# Mutations in a nanobody against a Sel1 repeat family protein from Jiella

The surface covered by the nanobody (VHH) lay on the helices and adjoining loops of a Sel1 repeat family protein from Jiella, and combined hydrophobic side chains with charged and polar ones. The target sequence may represent a single domain.

Target: MDIQGFLASVENGGAYVEADLLVDLGMRAALGRDGGVDLVSAHMYFNLADRKGAAGAAVYRQDVAQQMTRAEIVQALKAARHWLSLH

Starting nanobody: QVQLQESGGGLVQAGGSLRLSCAASGSTIRIYRMGWYRQAPGKQRELVAHSLTSSIVYYADSVKGRFTISRDNAKNTVYLQMNSLKPEDTAVYYCNADAARGPRRGLDYWGQGTQVTVSS

Modelled complex:
Amino acid sequence: MDIQGFLASVENGGAYVEADLLVDLGMRAALGRDGGVDLVSAHMYFNLADRKGAAGAAVYRQDVAQQMTRAEIVQALKAARHWLSLH
Amino acid sequence: QVQLQESGGGLVQAGGSLRLSCAASGSTIRIYRMGWYRQAPGKQRELVAHSLTSSIVYYADSVKGRFTISRDNAKNTVYLQMNSLKPEDTAVYYCNADAARGPRRGLDYWGQGTQVTVSS
């Protein structure tokens, strides 16, 4: 399921699908599969997935954080709050 | 700056297992996205697996469930555990280090390769 399908699923109450999709988005960002490594987005997606109860998401978030500066982590936390305000 | 040396290839019967190693020197693997690629005669090189961290990994569909990439930062080494080998896995296997971040992003380093031959 792509990001557009994810948003439609959230509107229709697909919470568990949401968490799994967020983990997948985090993995794509962390591995650079969609145009380069983006650790800020990866951290944000894993953070959001963890908040929704995806098993293992906290470990992934901590793993990418070890590769990030504190400024990047702050940026990722702000991005997660912004995302939550929109959804 | 990083030099990569693969080892552990060889001849194995179908259904068997091999463990490939990629020893890195000149720089820590911690800052690189590490990968394994393979190239069979007459075919293009294809991705087998990526690792950014010990838990953040990707596998090609053809090897998922049979191969495991791992890294040991203390030994500065990346591994590919290959189980349930098939004749189709026969190839030269290459280790790759790609800078994940910074001004040198997109620059990568390759080992010389190690031959894996799976007989039926």
């Amino acid at each position: 399921m792509d990001i557009q399908g994810f948003l439609a699923s959230v509107e229709n109450g697909g919470a568990y699908v949401e968490a799994d999709l967020l983990v997948d988005l985090g993995m794509r960002a962390a591995l650079g599969r969609d145009g380069g490594v983006d650790l800020v987005s990866a951290h944000m997606y894993f953070n959001l997935a963890d908040r929704k109860g995806a098993a293992g998401a906290a470990v992934y978030r901590q793993d990418v954080a070890q590769q990030m500066t504190r400024a990047e982590i702050v940026q990722a936390l702000k991005a997660a709050r912004h995302w939550l305000s929109l959804h | 700056q990083v030099q990569l040396q693969e080892s552990g290839g060889g001849l194995v019967q179908a259904g068997g297992s091999l463990r490939l190693s990629c020893a890195a020197s000149g720089s820590t693997i911690r800052i690189y996205r590490m990968g394994w690629y393979r190239q069979a005669p007459g075919k293009q090189r294809e991705l087998v697996a990526h690792s950014l961290t010990s838990s953040i990994v990707y596998y090609a569909d053809s090897v998922k469930g049979r191969f495991t990439i791992s890294r040991d930062n203390a030994k500065n080494t990346v591994y590919l555990q290959m189980n349930s080998l098939k004749p189709e896995d026969t190839a030269v296997y290459y280790c790759n280090a790609d800078a994940a971040r910074g001004p040198r992003r997109g620059l990568d380093y390759w080992g010389q390769g190690t031959q894996v031959t799976v007989s039926s």

All structures were computed, and every effect on binding was a judgment from the modelled interface, not a measurement. Numbering runs sequentially along each chain, without an antibody scheme. Residues belong to the nanobody unless labelled as the target's.

At the start, CDR2 lay against target M27, A30, L31, R33, Y60 and D63. CDR1 reached target L31 and Q67, and CDR3 met target V37, L39 and E72. Each step was compared with the parent, the best design up to that point.

## 1. R30Y

R30 in CDR1 made a backbone hydrogen bond to target Q67. Tyrosine here was expected to hurt binding, and the parent was kept. The variant could not be placed reliably. A backbone bond does not itself require arginine, so the contacts left the loss unexplained.

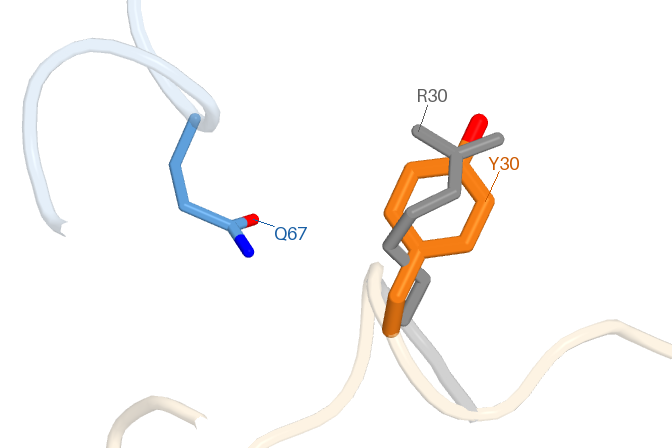
R30Y laid onto the parent's pose near target Q67, with the old side chain in gray, the new one in orange and the target in blue. Each close-up shows one of several predicted models, with close polar atoms joined by dashes; the discussion ignores those that don't recur across predictions.

## 2. V57Y

V57 in CDR2 only grazed target L31. The tyrosine variant was predicted to bind more weakly and was discarded. Its position on the target was uncertain; a large ring may have disturbed the loop.

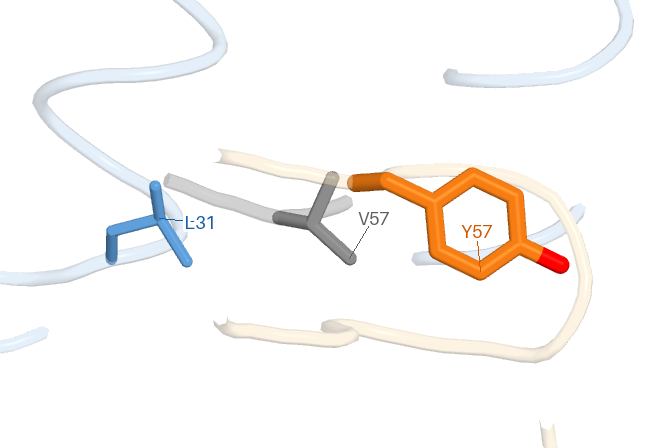
V57Y beside target L31.

## 3. V57M

The same valine, at the fringe of target L31, was changed to methionine. This mutation was inferior by the score and was dropped, again without a dependable pose. Both replacements were longer than valine and lacked its β-branch, suggesting that a compact residue supported CDR2 here.

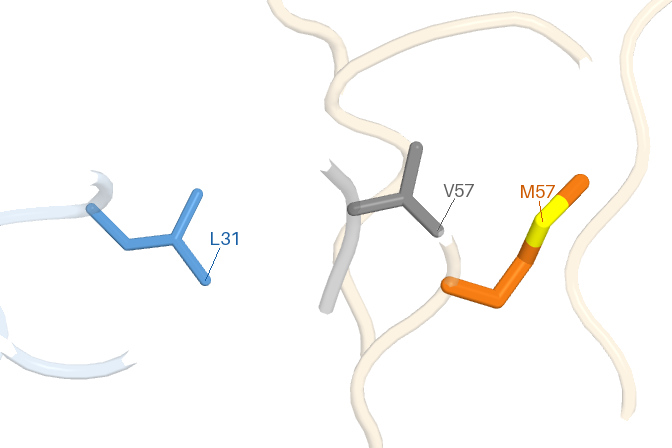
V57M next to target L31.

## 4. L52M

L52 in CDR2 rested against target A30. Methionine was predicted to be damaging, so leucine stayed. No convincing complex emerged. Since both residues are hydrophobic, the position probably depended on shape as well.

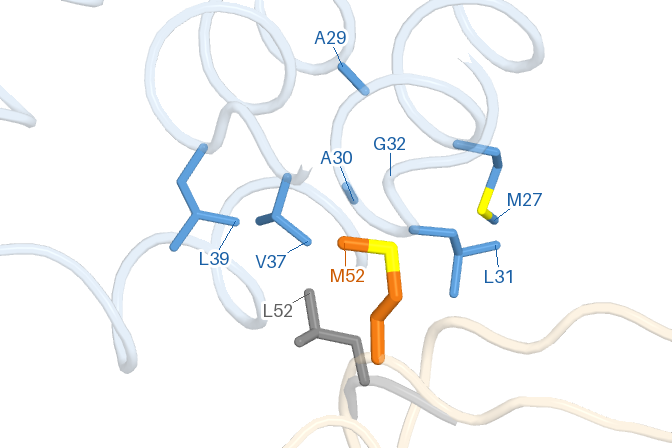
L52M laid onto the parent's pose, with target residues including M27, A30, L31 and L39.

## 5. I56R

I56 in CDR2 sat on the helical patch formed by target M27, A30 and L31. Weaker binding was predicted with arginine, which was not retained. The binding mode became unclear, plausibly because a charged group is costly to bury among nonpolar side chains.

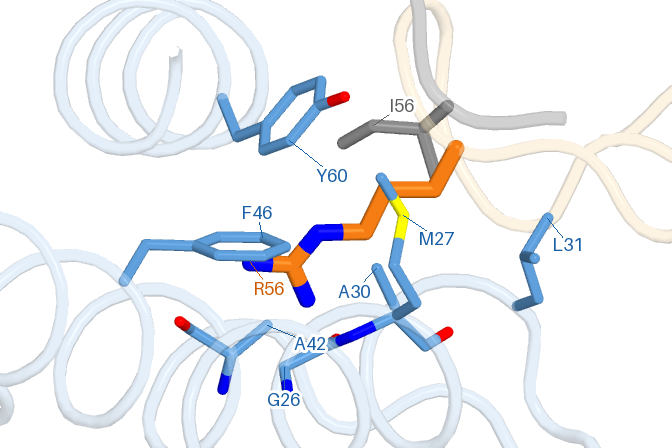
I56R laid onto the parent's pose, with target residues including M27, A30, L31, F46 and Y60.

## 6. H50M and A99Y

H50 in CDR2 brushed target L31, while A99 in CDR3 had no consistent contact. Together, the mutations were expected to help, and the variant became the parent.

M50 packed against target L31, whereas Y99 made no lasting contact. Elsewhere, L52 gained packing on target Q67, and Y58 a hydrogen bond to target R33. A flexible, nonpolar methionine plausibly suited the target leucine better than histidine did, but neither mutation was tested alone, so the gain belonged to the pair.

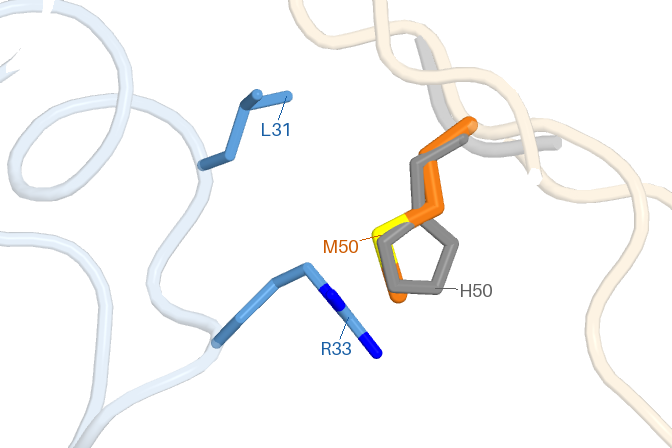
H50M with target L31 and R33.

## 7. Y58N

Y58 in CDR2 lay against target L31 and R33 and hydrogen-bonded to the latter. The asparagine variant was inferior by the score and was set aside. N58 still touched target L31 but lost both interactions with target R33, probably because it lacked the reach and flat face of tyrosine.

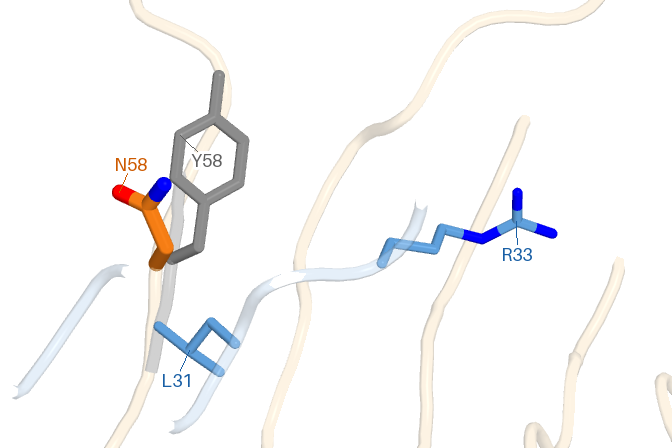
Y58N near target L31 and R33.

## 8. Y58L

Leucine was next substituted for the tyrosine that bridged target L31 and R33. Predicted binding was much weaker, and Y58 remained. The complex could not be modelled with confidence. Neither a small polar residue nor an aliphatic one had matched tyrosine, pointing to a role for its ring or hydroxyl against the target arginine.

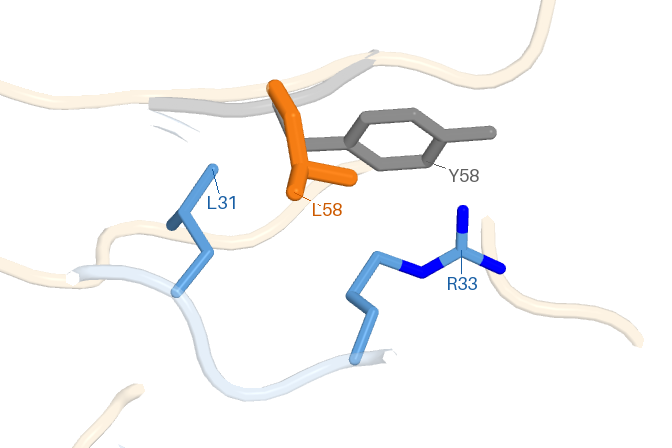
Y58L laid onto the parent's pose beside target L31 and R33.

## 9. L52P and T53S

In CDR2, L52 contacted target A30 and Q67, with a backbone hydrogen bond to Q67. T53 packed against target D63 and hydrogen-bonded to it. The double mutation was predicted to be severely damaging and was rejected.

No reliable pose was found. Proline restricts the backbone and removes its amide hydrogen, while serine lacks threonine's methyl group. Either could have contributed.

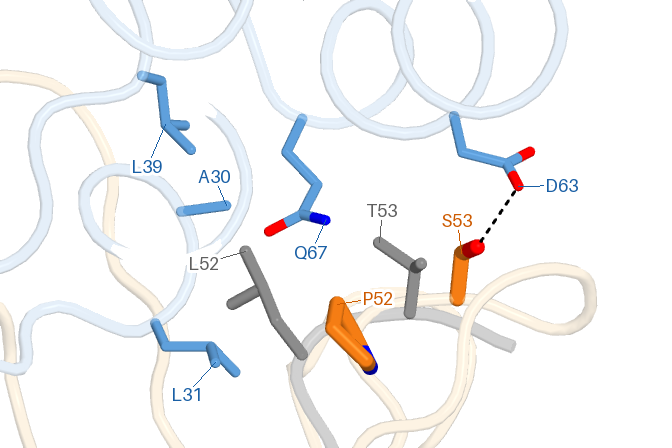
L52P and T53S with target A30, L31, L39, D63 and Q67.

## 10. L52I

L52, still against target A30 and Q67, was exchanged for its isomer. Isoleucine was expected to hurt greatly, and the parent stood. The variant had no well-defined placement. Every replacement at this position had now lost ground, suggesting a close fit to leucine's particular shape.

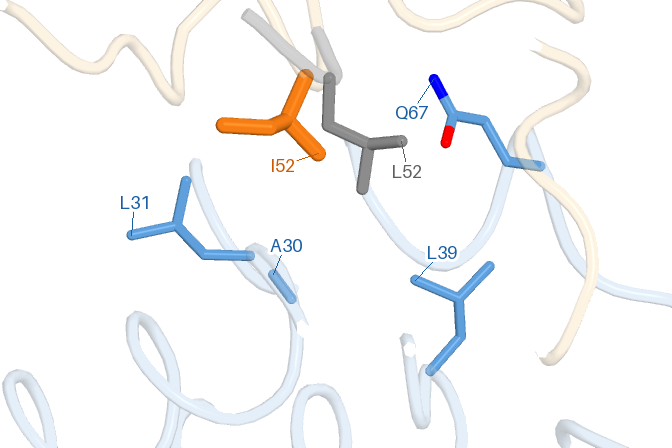
L52I among target A30, L31, L39 and Q67.

## 11. D98L

D98 in CDR3 had no persistent contact with the target. With leucine, the nanobody was predicted to bind much more tightly, and the mutation was carried forward.

L98 only skimmed target V37, but R105 gained a hydrogen bond to that residue's backbone. So light a touch seemed too little to explain the gain. Removing the negative charge may have let CDR3 rearrange or freed R105 to face the target.

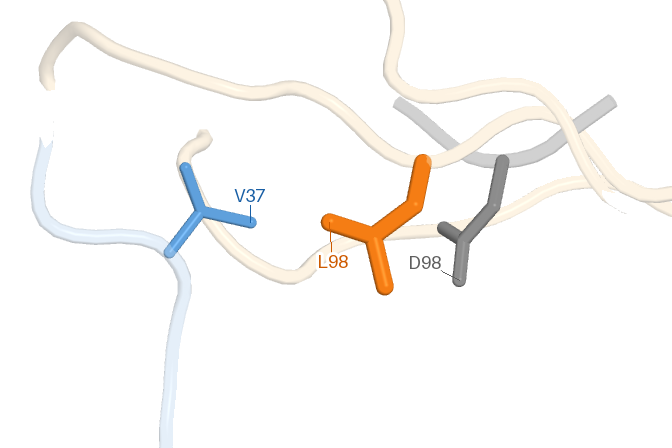
D98L near target V37.

## 12. S55R

S55 in CDR2 touched target Y60 and hydrogen-bonded to target D63. Arginine proved superior by the score and entered the parent.

R55 packed along target V59 and Y60 and formed a salt bridge with target D63. Its long chain probably covered more of the helix while bringing a positive charge to the carboxylate. Unlike position 56, this site offered arginine an acidic partner.

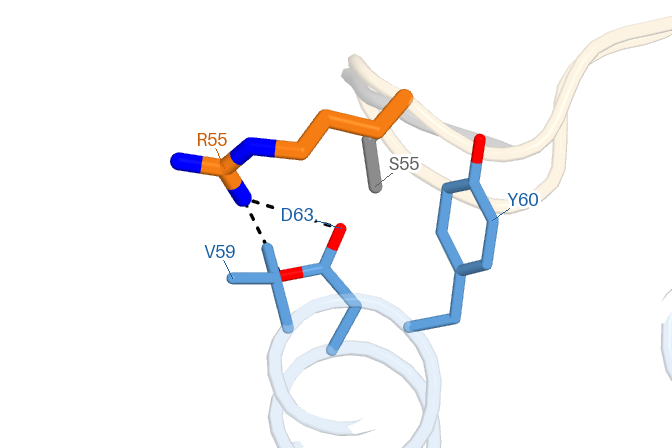
S55R with target V59, Y60 and D63.

## 13. R101K and R104G

R101 in CDR3 lay against target L39 and, in this parent, hydrogen-bonded to the backbone of target Q67. R104, in the same loop, had no regular contact. The pair of mutations was expected to hurt substantially and was not adopted.

K101 held no stable contact, and G104 made only glancing ones with target V37 and E72. L98 packed more closely on target V37, but R105 lost its hydrogen bond there. CDR3 appeared to have shifted, although this step could not separate the two mutations.

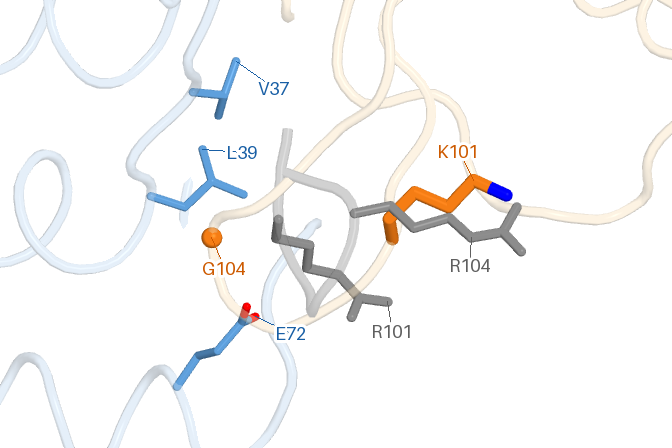
R101K and R104G near target V37, L39 and E72, with the parent laid onto the new pose.

## 14. R105S

R105 in CDR3 hydrogen-bonded to the backbone of target V37. The serine variant was far inferior by the score, so arginine was kept.

S105 no longer engaged the target. Packing was also lost between R55 and target Y60, and between R101 and target L39. In this parent, shortening the side chain seemed to loosen the interface well beyond one bond.

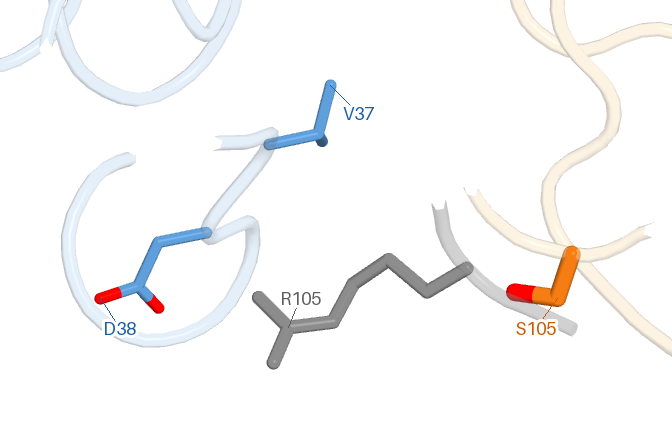
R105S beside target V37 and D38.

## 15. R101K

Lysine alone replaced R101, which contacted target L39 and the backbone of target Q67. The mutation was predicted to weaken binding and was discarded.

K101 leaned on target Q67 but made neither original interaction. Positive charge was apparently insufficient without arginine's reach and broad guanidinium group. The loss was smaller than in step 13, suggesting that R104G had added to the damage there.

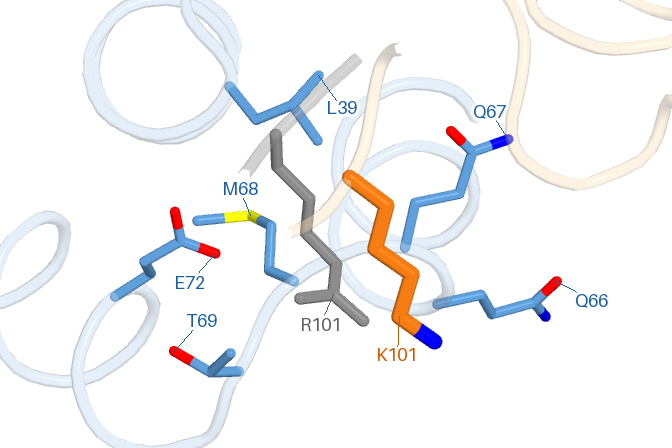
R101K with target residues including L39, Q67 and E72.

## 16. S51G and R105S

S51 in CDR2 made marginal contact with target L31, and R105 bonded to the backbone of target V37. This combination was predicted to be tolerated, scoring about level with the parent, which was retained.

G51 remained at the edge of target L31, S105 had no sustained contact, and M50 lost its packing against target R33. Because R105S alone had been strongly unfavorable, glycine may have compensated by letting CDR2 adjust. The contacts did not show how, and S51G was never tested separately.

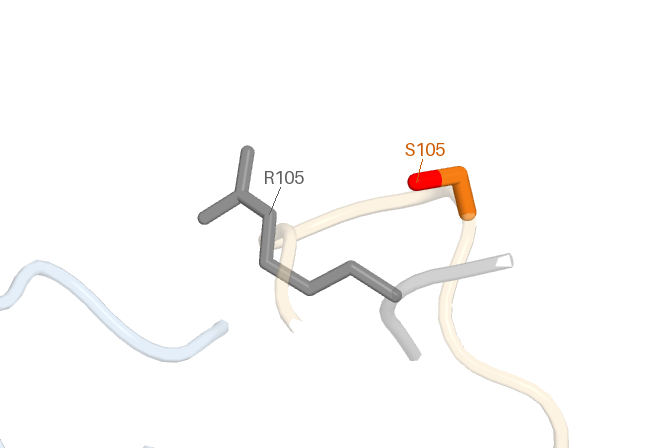
R105S with the parent laid onto the new pose, where no target residue was close enough to be drawn.

## Final design

The best design came from step 12 and carried H50M, S55R, D98L and A99Y. It had a confidently modelled interface and was predicted to bind much more tightly than the starting nanobody.

Final nanobody: QVQLQESGGGLVQAGGSLRLSCAASGSTIRIYRMGWYRQAPGKQRELVAMSLTSRIVYYADSVKGRFTISRDNAKNTVYLQMNSLKPEDTAVYYCNALYARGPRRGLDYWGQGTQVTVSS

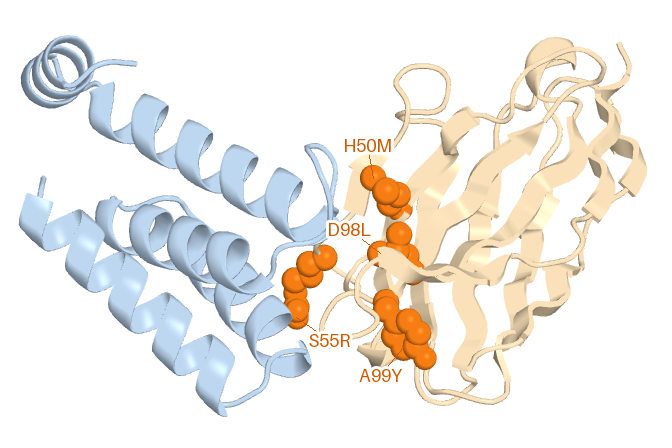
The final complex, with the target in pale blue, the nanobody in pale orange and side chains differing from the start as orange spheres.

## What the predictions favored

CDR2 carried much of the interface. The predictions favored nonpolar residues over the target's hydrophobic patch: leucine specifically at 52, against target A30 and Q67, and isoleucine at 56, against target M27, L31, F46 and Y60. Methionine at 50 covered target L31 and R33, though its benefit was seen only together with A99Y. Tyrosine at 58 suited target R33, and arginine at 55 paired with target D63, which T53 also bonded. In CDR1, R30 bonded to target Q67, and the unmutated R33 held target L31 and V37.

In CDR3, the predictions preferred leucine to aspartate at 98, and arginines at 101 and 105 that reached the backbone of target Q67 and V37, respectively. R105 appeared dispensable only alongside S51G. They argued against arginine in the hydrophobic site at 56, longer residues at 57, tyrosine at 30 and loss of the ring at 58, and even against the seemingly conservative L52I and R101K.